The target is a phosphotyrosine protein phosphatase I domain-containing protein from Clostridiaceae.

Target sequence: MIGCLERFEEYRIMDQIIFVCTGNTCRSPMAEGLFRALDGEARTGLTAQSAGLFAHDGLPASENAVKAAAELGADLSQHHARQLTPEMAKEAKYLVCMTAAHYDRLVEALPWAEDKVFTLSPVDVADPFGGDLATYRACAAQLKDAVGALIGNLEKGRA

Starting nanobody, numbered sequentially along the chain: QVQLVESGGGLVQAGGTLKLSCAASGSISSFNRMAWYRQAPGKQRELVASITSSGSTNYADSVKGRFTISKDNAENTLYLRMNSLKPEDTAVYYCKARNGRGIFGDKYWGQGTQVTVSS

This is the structural model for those sequences.
């Protein structure tokens, strides 16, 4: 059965896209969730994950990030923050940062990974931390547009 | 459209020195990052050294202290000075330039120059 072999080979190749911010409780969990909500995994063949440059492992996504993402169809209720490790970066196909500062810090820390580190868009995604729900809604809307554009471009093979 | 052309490769004895050049057909001052990569036979292409528009440099651990990346904006040229060469440095060396940090930003590669280090 050719179909059985084809499914088996597809499962052997698991490419990852990792969204990166500072704490992995606000911006990058929202980007990850929105990538999945826009059917990005099926459309691109990439498995979405997120991590932080200075994260406390296990922390949930912030309450306002969960609320704002849920309004756009992304479920962050089971999110657990993760510190980005060199091993995760090695396995990733793409490391996508929320800001130019994240990009610079990541490339400085892991210079061998430079060719797979990018920013999500030319416009930085401002840190919503400490802001009200309206601030998180604006952040989530910005992320949805940028992630949507990213998925569309990856789908066409422009990378 | 910028072209990158590498030169300065060749055959050298272990412990020797080479200086690679990467001439650009246009201004390099606008690139936010330029780099040297290398690829040995049967191996993946790996980063050797990079330099930002502000002059910040990074090096692979295997070459740190032996190689120096630099650029000359007036001559539109990127350099790699390679000291204390070892046989494991044998590879094709490629120049790369990036304009911006986006996944779909402009990326330019040279055609490569061969470096062979004999024992």
């Amino acid at each position: 059965m050719i179909g059985c072999l084809e499914r088996f080979e597809e499962y052997r190749i698991m490419d990852q896209i990792i969204f990166v911010c500072t704490g992995n409780t606000c911006r990058s969990p929202m980007a990850e969730g929105l990538f999945r909500a826009l059917d990005g995994e099926a459309r691109t063949g990439l498995t979405a994950q997120s991590a932080g440059l200075f994260a406390h492992d296990g922390l949930p996504a912030s309450e306002n990030a969960v609320k704002a993402a849920a309004e756009l169809g992304a479920d962050l209720s089971q999110h657990h923050a993760r510190q980005l490790t060199p091993e995760m970066a090695k396995e990733a196909k793409y490391l996508v940062c929320m800001t130019a500062a994240h990009y610079d810090r990541l490339v400085e820390a892991l210079p061998w990974a430079e060719d797979k580190v990018f920013t999500l868009s030319p416009v930085d995604v401002a840190d919503p931390f400490g802001g009200d729900l309206a601030t998180y809604r604006a952040c989530a809307a910005q992320l949805k547009d940028a992630v949507g554009a990213l998925i569309g471009n990856l789908e066409k093979g422009r990378a | 459209q910028v072209q990158l052309v590498e030169s300065g490769g060749g055959l050298v004895q272990a412990g020797g020195t080479l200086k690679l050049s990467c001439a650009a057909s246009g201004s390099i001052s606008s690139f936010n990052r330029m780099a040297w990569y290398r690829q040995a036979p049967g191996k993946q292409r790996e980063l050797v050294a990079s330099i930002t528009s502000s002059g910040s440099t990074n090096y692979a651990d295997s070459v740190k202290g032996r190689f120096t990346i630099s650029k000359d904006n007036a001559e539109n040229t990127l350099y790699l000075r390679m000291n204390s060469l070892k046989p494991e440095d044998t590879a094709v060396y490629y120049c790369k330039a990036r304009n911006g940090r986006g996944i779909f930003g402009d990326k330019y590669w040279g055609q490569g120059t061969q470096v062979t280090v004999s024992s």

All structures and binding outcomes described here come from computation, not experiment.

## Step 1: positions 56 and 103

With p.Ser56Lys in CDR2 and p.Ile103Leu in CDR3, predicted binding is improved, and the pair becomes the running best. Neither serine nor lysine at 56 holds a steady contact. Leu103 keeps isoleucine's packing against target Tyr94 and Phe118, but exchanges Leu150 and Ala159 for Leu154. Elsewhere, binder Arg45 gains a salt bridge to target Asp115, and binder Phe104 leaves Arg158 and Ala159. Leucine may fit this hydrophobic patch better, although neither mutation can be credited alone.

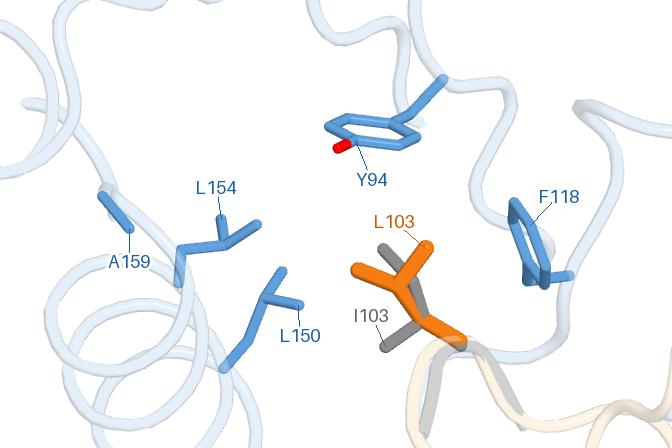
p.Ile103Leu with target Tyr94, Phe118, Leu150, Leu154 and Ala159; the old side chain is gray, the new one orange and the target's residues blue. Dashes in these pictures mark polar contacts in a single prediction; a bond that most other predictions lack is treated as absent in the text.

## Step 2: position 103

The mutation p.Leu103Tyr greatly reduces predicted binding and is dropped. Leucine sits against target Tyr94, Phe118 and Leu154, whereas the tyrosine variant cannot be placed on the target with confidence. A larger, rigid ring with a polar hydroxyl may suit the patch poorly, but there are no reliable new contacts to confirm this.

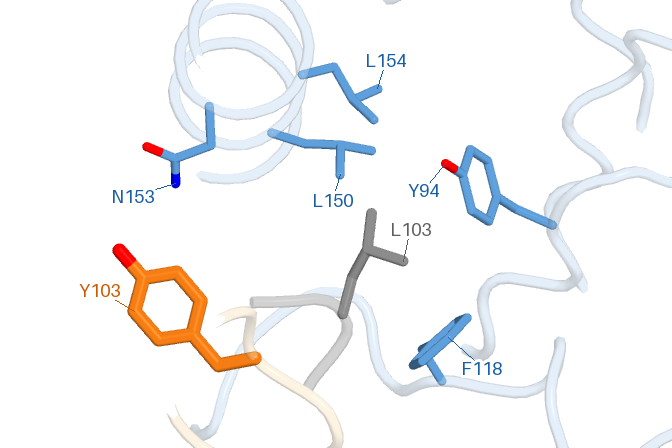
p.Leu103Tyr laid onto the earlier design's pose, with target Tyr94, Phe118, Leu150, Asn153 and Leu154.

## Step 3: position 102

After p.Gly102Thr in CDR3, predicted binding is essentially unchanged, so glycine stays. Glycine only grazes target Phe118 and Thr119, while threonine rests against Ser121 and Pro122. The bridge from binder Arg45 to target Asp115 disappears. There seems to be room for a small side chain, though filling it brings no net gain.

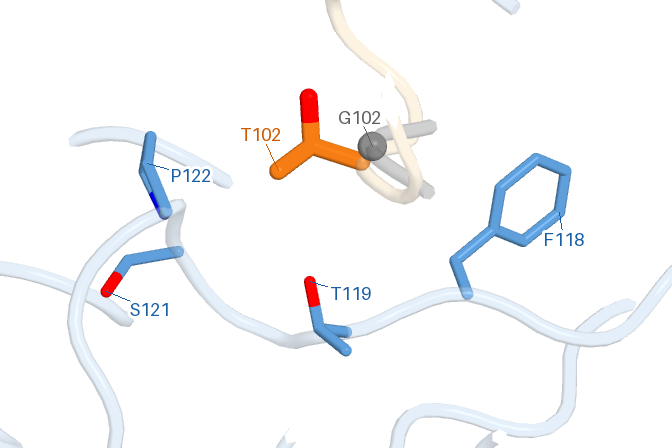
p.Gly102Thr with target Phe118, Thr119, Ser121 and Pro122.

## Step 4: position 58

Predicted binding is improved by p.Asn58Leu in CDR2, which joins the running best. Asparagine merely brushes target Glu108 and Pro111; leucine packs against both and reaches Val107. Valine, proline and the methylene groups of glutamate offer a nonpolar surface that plausibly suits leucine better than an amide. The gain comes even though binder Arg45 loses its bridge to Asp115 and binder Leu47 its contact with Trp112.

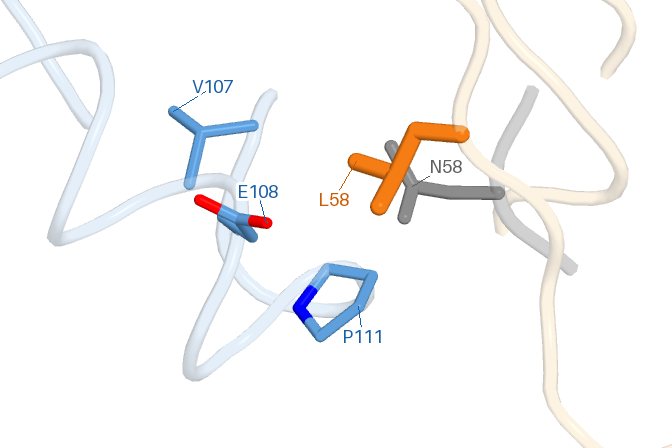
p.Asn58Leu with target Val107, Glu108 and Pro111.

## Step 5: positions 33 and 102

Combining p.Arg33Asn in CDR1 with p.Gly102Phe reduces predicted binding sharply, and neither is kept. Arg33 lies against target Glu114, which the shorter, neutral asparagine hardly reaches. Phe102 spreads over target Leu120, Ser121 and Pro122, while binder Leu103 loses Leu154 and binder Phe104 regains Ala159. The cost could come from removing a positive charge beside glutamate, from a bulky ring shifting the loop, or from both.

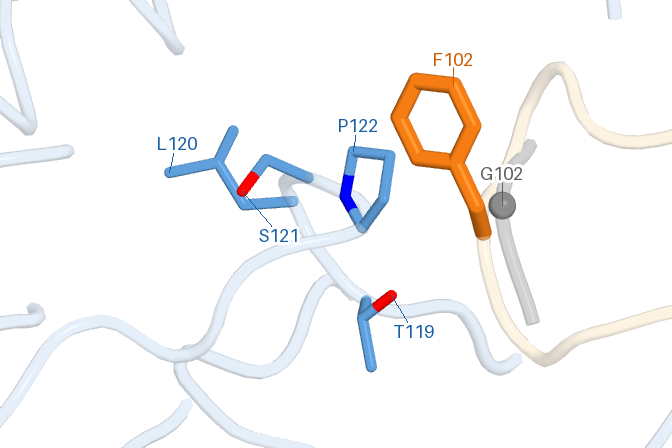
p.Gly102Phe with target Thr119, Leu120, Ser121 and Pro122.

## Step 6: position 96

With p.Lys96His in CDR3, predicted binding is reduced, and lysine remains. Lys96 forms salt bridges with target Glu114 and Asp115, whereas histidine finds no stable partner. Being shorter and mostly uncharged at neutral pH, it probably lacks both the reach and the charge this acidic pair calls for.

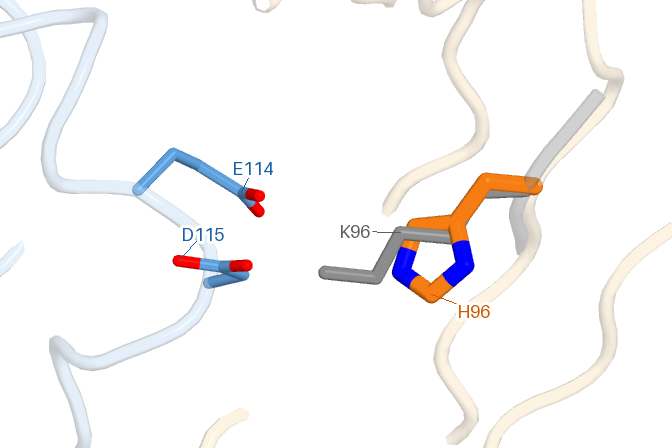
p.Lys96His with target Glu114 and Asp115.

## Step 7: position 102

Made in the running best that now carries Leu58, p.Gly102Thr again leaves predicted binding about unchanged and is not adopted. Threonine once more trades glycine's glancing contact with target Phe118 and Thr119 for packing on Ser121 and Pro122. No other contact is lost this time, which suggests that the added packing is itself worth little.

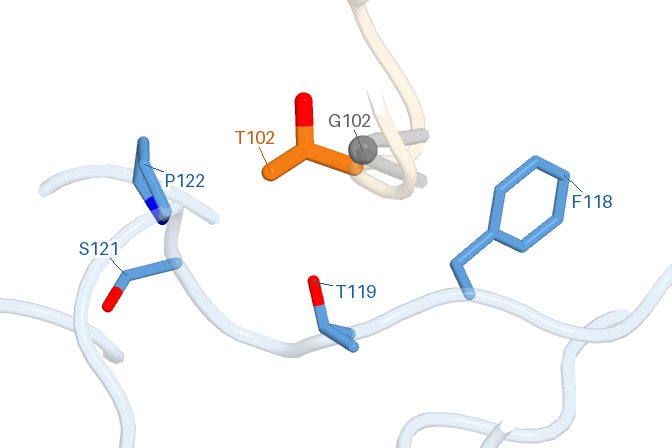
p.Gly102Thr with target Phe118, Thr119, Ser121 and Pro122.

## Step 8: positions 96 and 102

The pair p.Lys96Ser and p.Gly102Asp leaves predicted binding greatly reduced and is discarded. Serine gives up the bridges to target Glu114 and Asp115. Aspartate, like threonine, settles against Ser121 and Pro122, and binder Arg98 loses its hydrogen bond to the backbone of target Val117. Step 6 makes the missing lysine a likely contributor, but the aspartate's share cannot be separated.

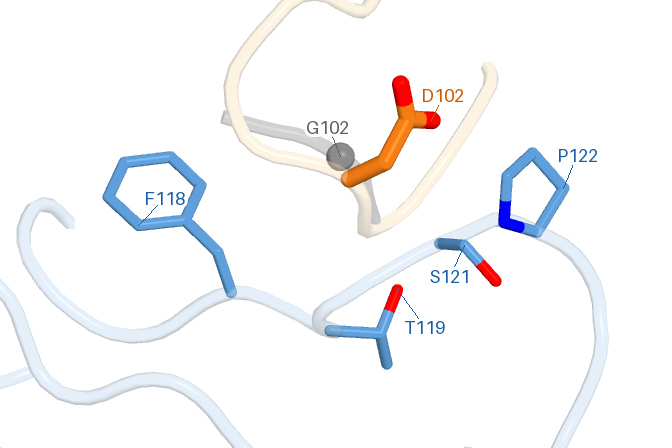
p.Gly102Asp with target Phe118, Thr119, Ser121 and Pro122.

## Step 9: position 54

Predicted binding is effectively unchanged by p.Ser54Gly in CDR2, and the running best keeps serine. Neither residue engages the target steadily, so removing this small side chain appears to take nothing from the interface.

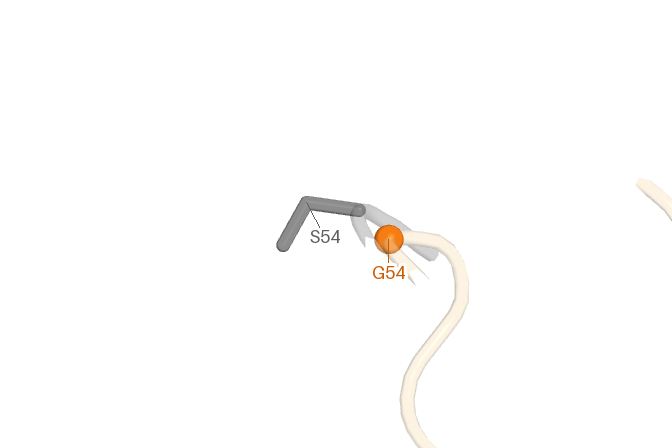
p.Ser54Gly, with no target residue close enough to be drawn.

## Step 10: position 105

The CDR3 mutation p.Gly105Asp improves predicted binding and is carried forward. Neither glycine nor aspartate has a lasting contact with the target, so contacts do not explain the gain. Replacing a flexible glycine might steady the loop next to binder Phe104, but that is conjecture.

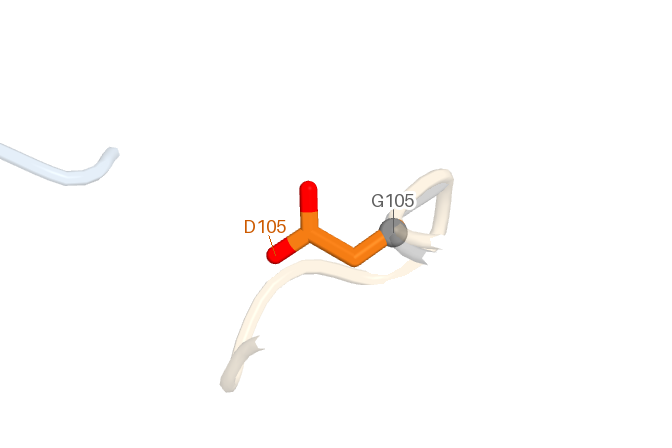
p.Gly105Asp, with no target residue close enough to be drawn.

## Step 11: position 96

On making p.Lys96Asn, predicted binding is strongly reduced, so lysine is retained. In the current running best Lys96 bridges to target Glu114; asparagine holds no contact. The neighbors rearrange too: binder Tyr37 loses its hydrogen bond to Glu114, and binder Arg98 loses both its bridge to Glu114 and its packing on target Tyr103. New contacts with Glu114, a salt bridge from binder Arg33 and packing by binder Leu47, do not compensate. Lys96 may therefore help organize the polar network around this glutamate.

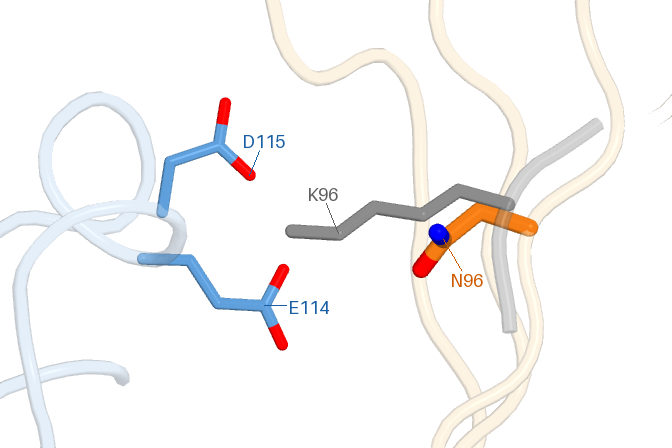
p.Lys96Asn with target Glu114 and Asp115.

## Step 12: positions 101 and 104

Together, p.Arg101Tyr and p.Phe104Leu in CDR3 greatly reduce predicted binding and are set aside. Arg101 packs against target Ala100, Tyr103 and Thr119, forms a salt bridge with Asp104, and makes a backbone-to-backbone hydrogen bond with Thr119. Tyrosine preserves that bond and the packing on Tyr103 and Thr119, but loses Ala100 and the bridge. At binder position 104, phenylalanine covers target Leu150, Asn153 and Leu154, while leucine reaches only Asn153. Lost charge pairing and lost hydrophobic cover are both plausible causes.

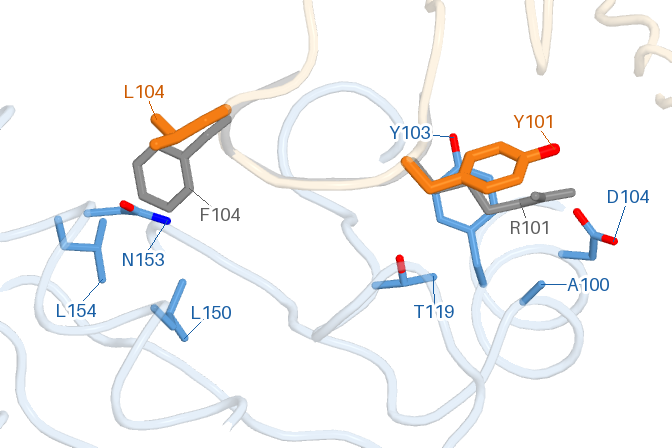
p.Arg101Tyr and p.Phe104Leu with target Ala100, Tyr103, Asp104, Thr119, Leu150, Asn153 and Leu154.

## Step 13: positions 101 and 103

Predicted binding is markedly reduced with p.Arg101Gly and p.Leu103Phe, and the running best stands. Glycine retains only the backbone bond to target Thr119. Binder Phe103 keeps leucine's partners and adds target Leu150, while binder Arg98 loses target Tyr103 and a hydrogen bond to the Glu114 backbone. Stripping away the arginine side chain is a likely cause, though the effect of phenylalanine alone is unknown.

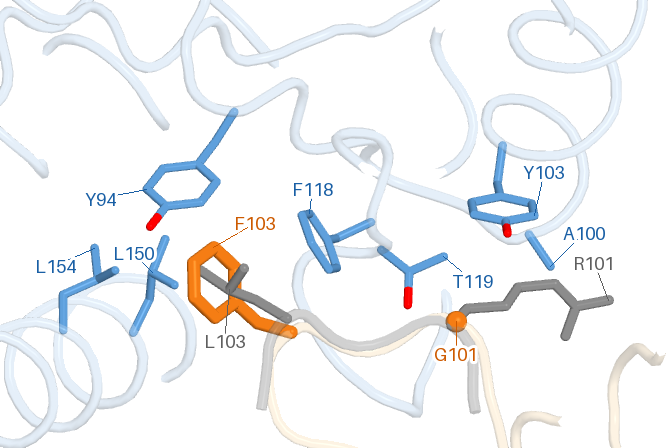
p.Arg101Gly and p.Leu103Phe with target Tyr94, Ala100, Tyr103, Phe118, Thr119, Leu150 and Leu154.

## Step 14: position 103

The mutation p.Leu103Lys reduces predicted binding, and leucine stays. Lysine still lies against target Tyr94 and Phe118 but misses Leu154, and binder Arg98 loses target Tyr103 and its bond to the Val117 backbone. Lysine's methylene chain can probably mimic part of leucine, but its charged tip is ill suited to a hydrophobic patch.

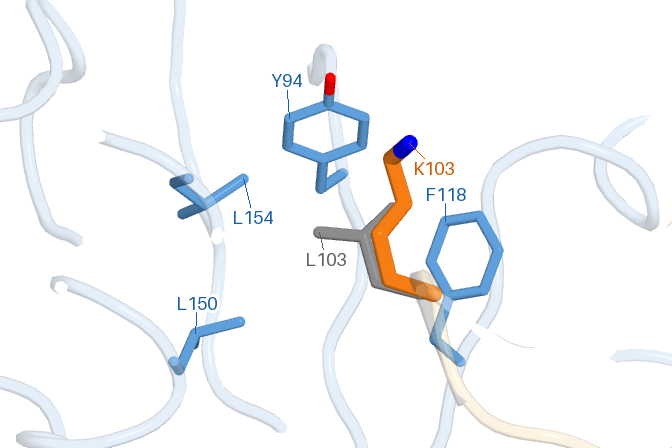
p.Leu103Lys with target Tyr94, Phe118, Leu150 and Leu154.

## Step 15: positions 101 and 104

With p.Arg101Pro and p.Phe104Leu, predicted binding is reduced, and neither is taken up. Proline keeps the packing on target Tyr103 and Thr119 and the backbone bond, but loses Ala100 and the Asp104 bridge. Binder Leu104 again touches only Asn153. The drop is smaller than in step 12, which differs only at 101, so proline seems better tolerated than tyrosine in this pairing. Their matching contacts do not show why.

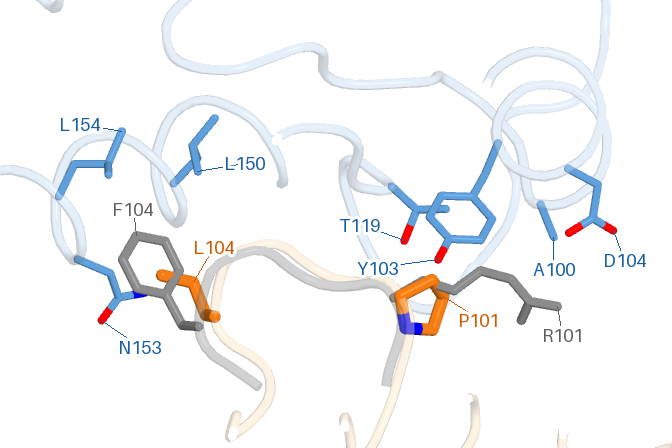
p.Arg101Pro and p.Phe104Leu with target Ala100, Tyr103, Asp104, Thr119, Leu150, Asn153 and Leu154.

## Step 16: positions 52 and 53

Introducing p.Thr52Ser and p.Ser53Arg in CDR2 improves predicted binding, and both enter the running best. Neither position contacts the target steadily before or after, leaving the gain unexplained. An added positive charge could favor the target's acidic surface from a distance, but neither mutation is tested alone.

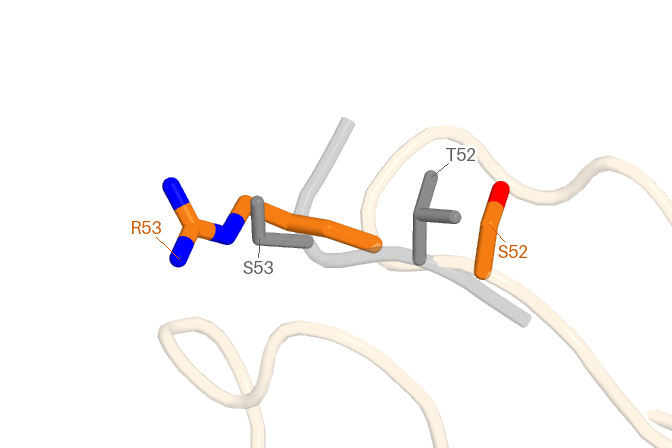
p.Thr52Ser and p.Ser53Arg, with no target residue close enough to be drawn.

## The best design

The overall best carries p.Thr52Ser, p.Ser53Arg, p.Ser56Lys, p.Asn58Leu, p.Ile103Leu and p.Gly105Asp. Its predicted binding is greatly improved over the start, and its interface is modelled with confidence. Binder Lys56, without a partner when introduced, now forms a salt bridge with target Glu108.

Final sequence: QVQLVESGGGLVQAGGTLKLSCAASGSISSFNRMAWYRQAPGKQRELVASISRSGKTLYADSVKGRFTISKDNAENTLYLRMNSLKPEDTAVYYCKARNGRGLFDDKYWGQGTQVTVSS

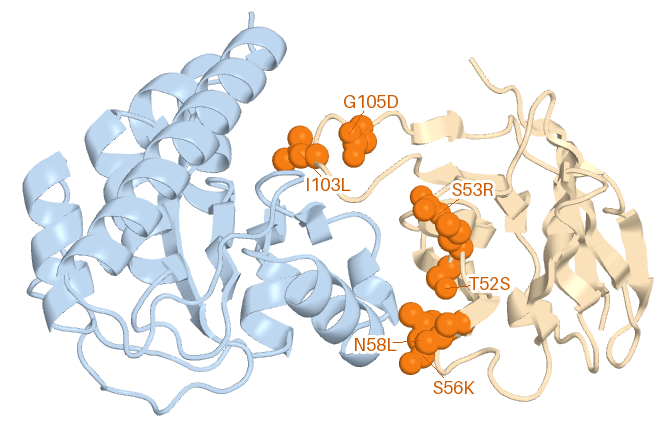
The whole final complex, with the target pale blue, the binder pale orange and the side chains that differ from the start as orange spheres.

## What the target wants

The predictions favor long, positively charged side chains facing the target's acidic residues. The clearest case is binder Lys96 at Glu114 and Asp115, supported around Glu114 by binder Arg33, Tyr37 and Arg98. Binder Arg101 pairs with target Asp104, and every variant lacking it fares worse, although each also carries a second mutation.

On the nonpolar surfaces, the predictions favor leucine at binder 58 against Val107 and Pro111, and leucine at 103 against Tyr94, Phe118 and Leu154. Less certainly, they favor phenylalanine at 104 across Leu150, Asn153 and Leu154. Glycine or threonine serves at 102, and serine or glycine at 54. Asp105 and the Ser52–Arg53 pair are favored without any steady contact.

The changes to avoid are shorter, neutral residues at 96 and tyrosine or lysine at 103. Replacing Arg33 or Arg101, shrinking Phe104, or putting a bulky or acidic residue at 102 also calls for caution, on the evidence of paired mutations alone.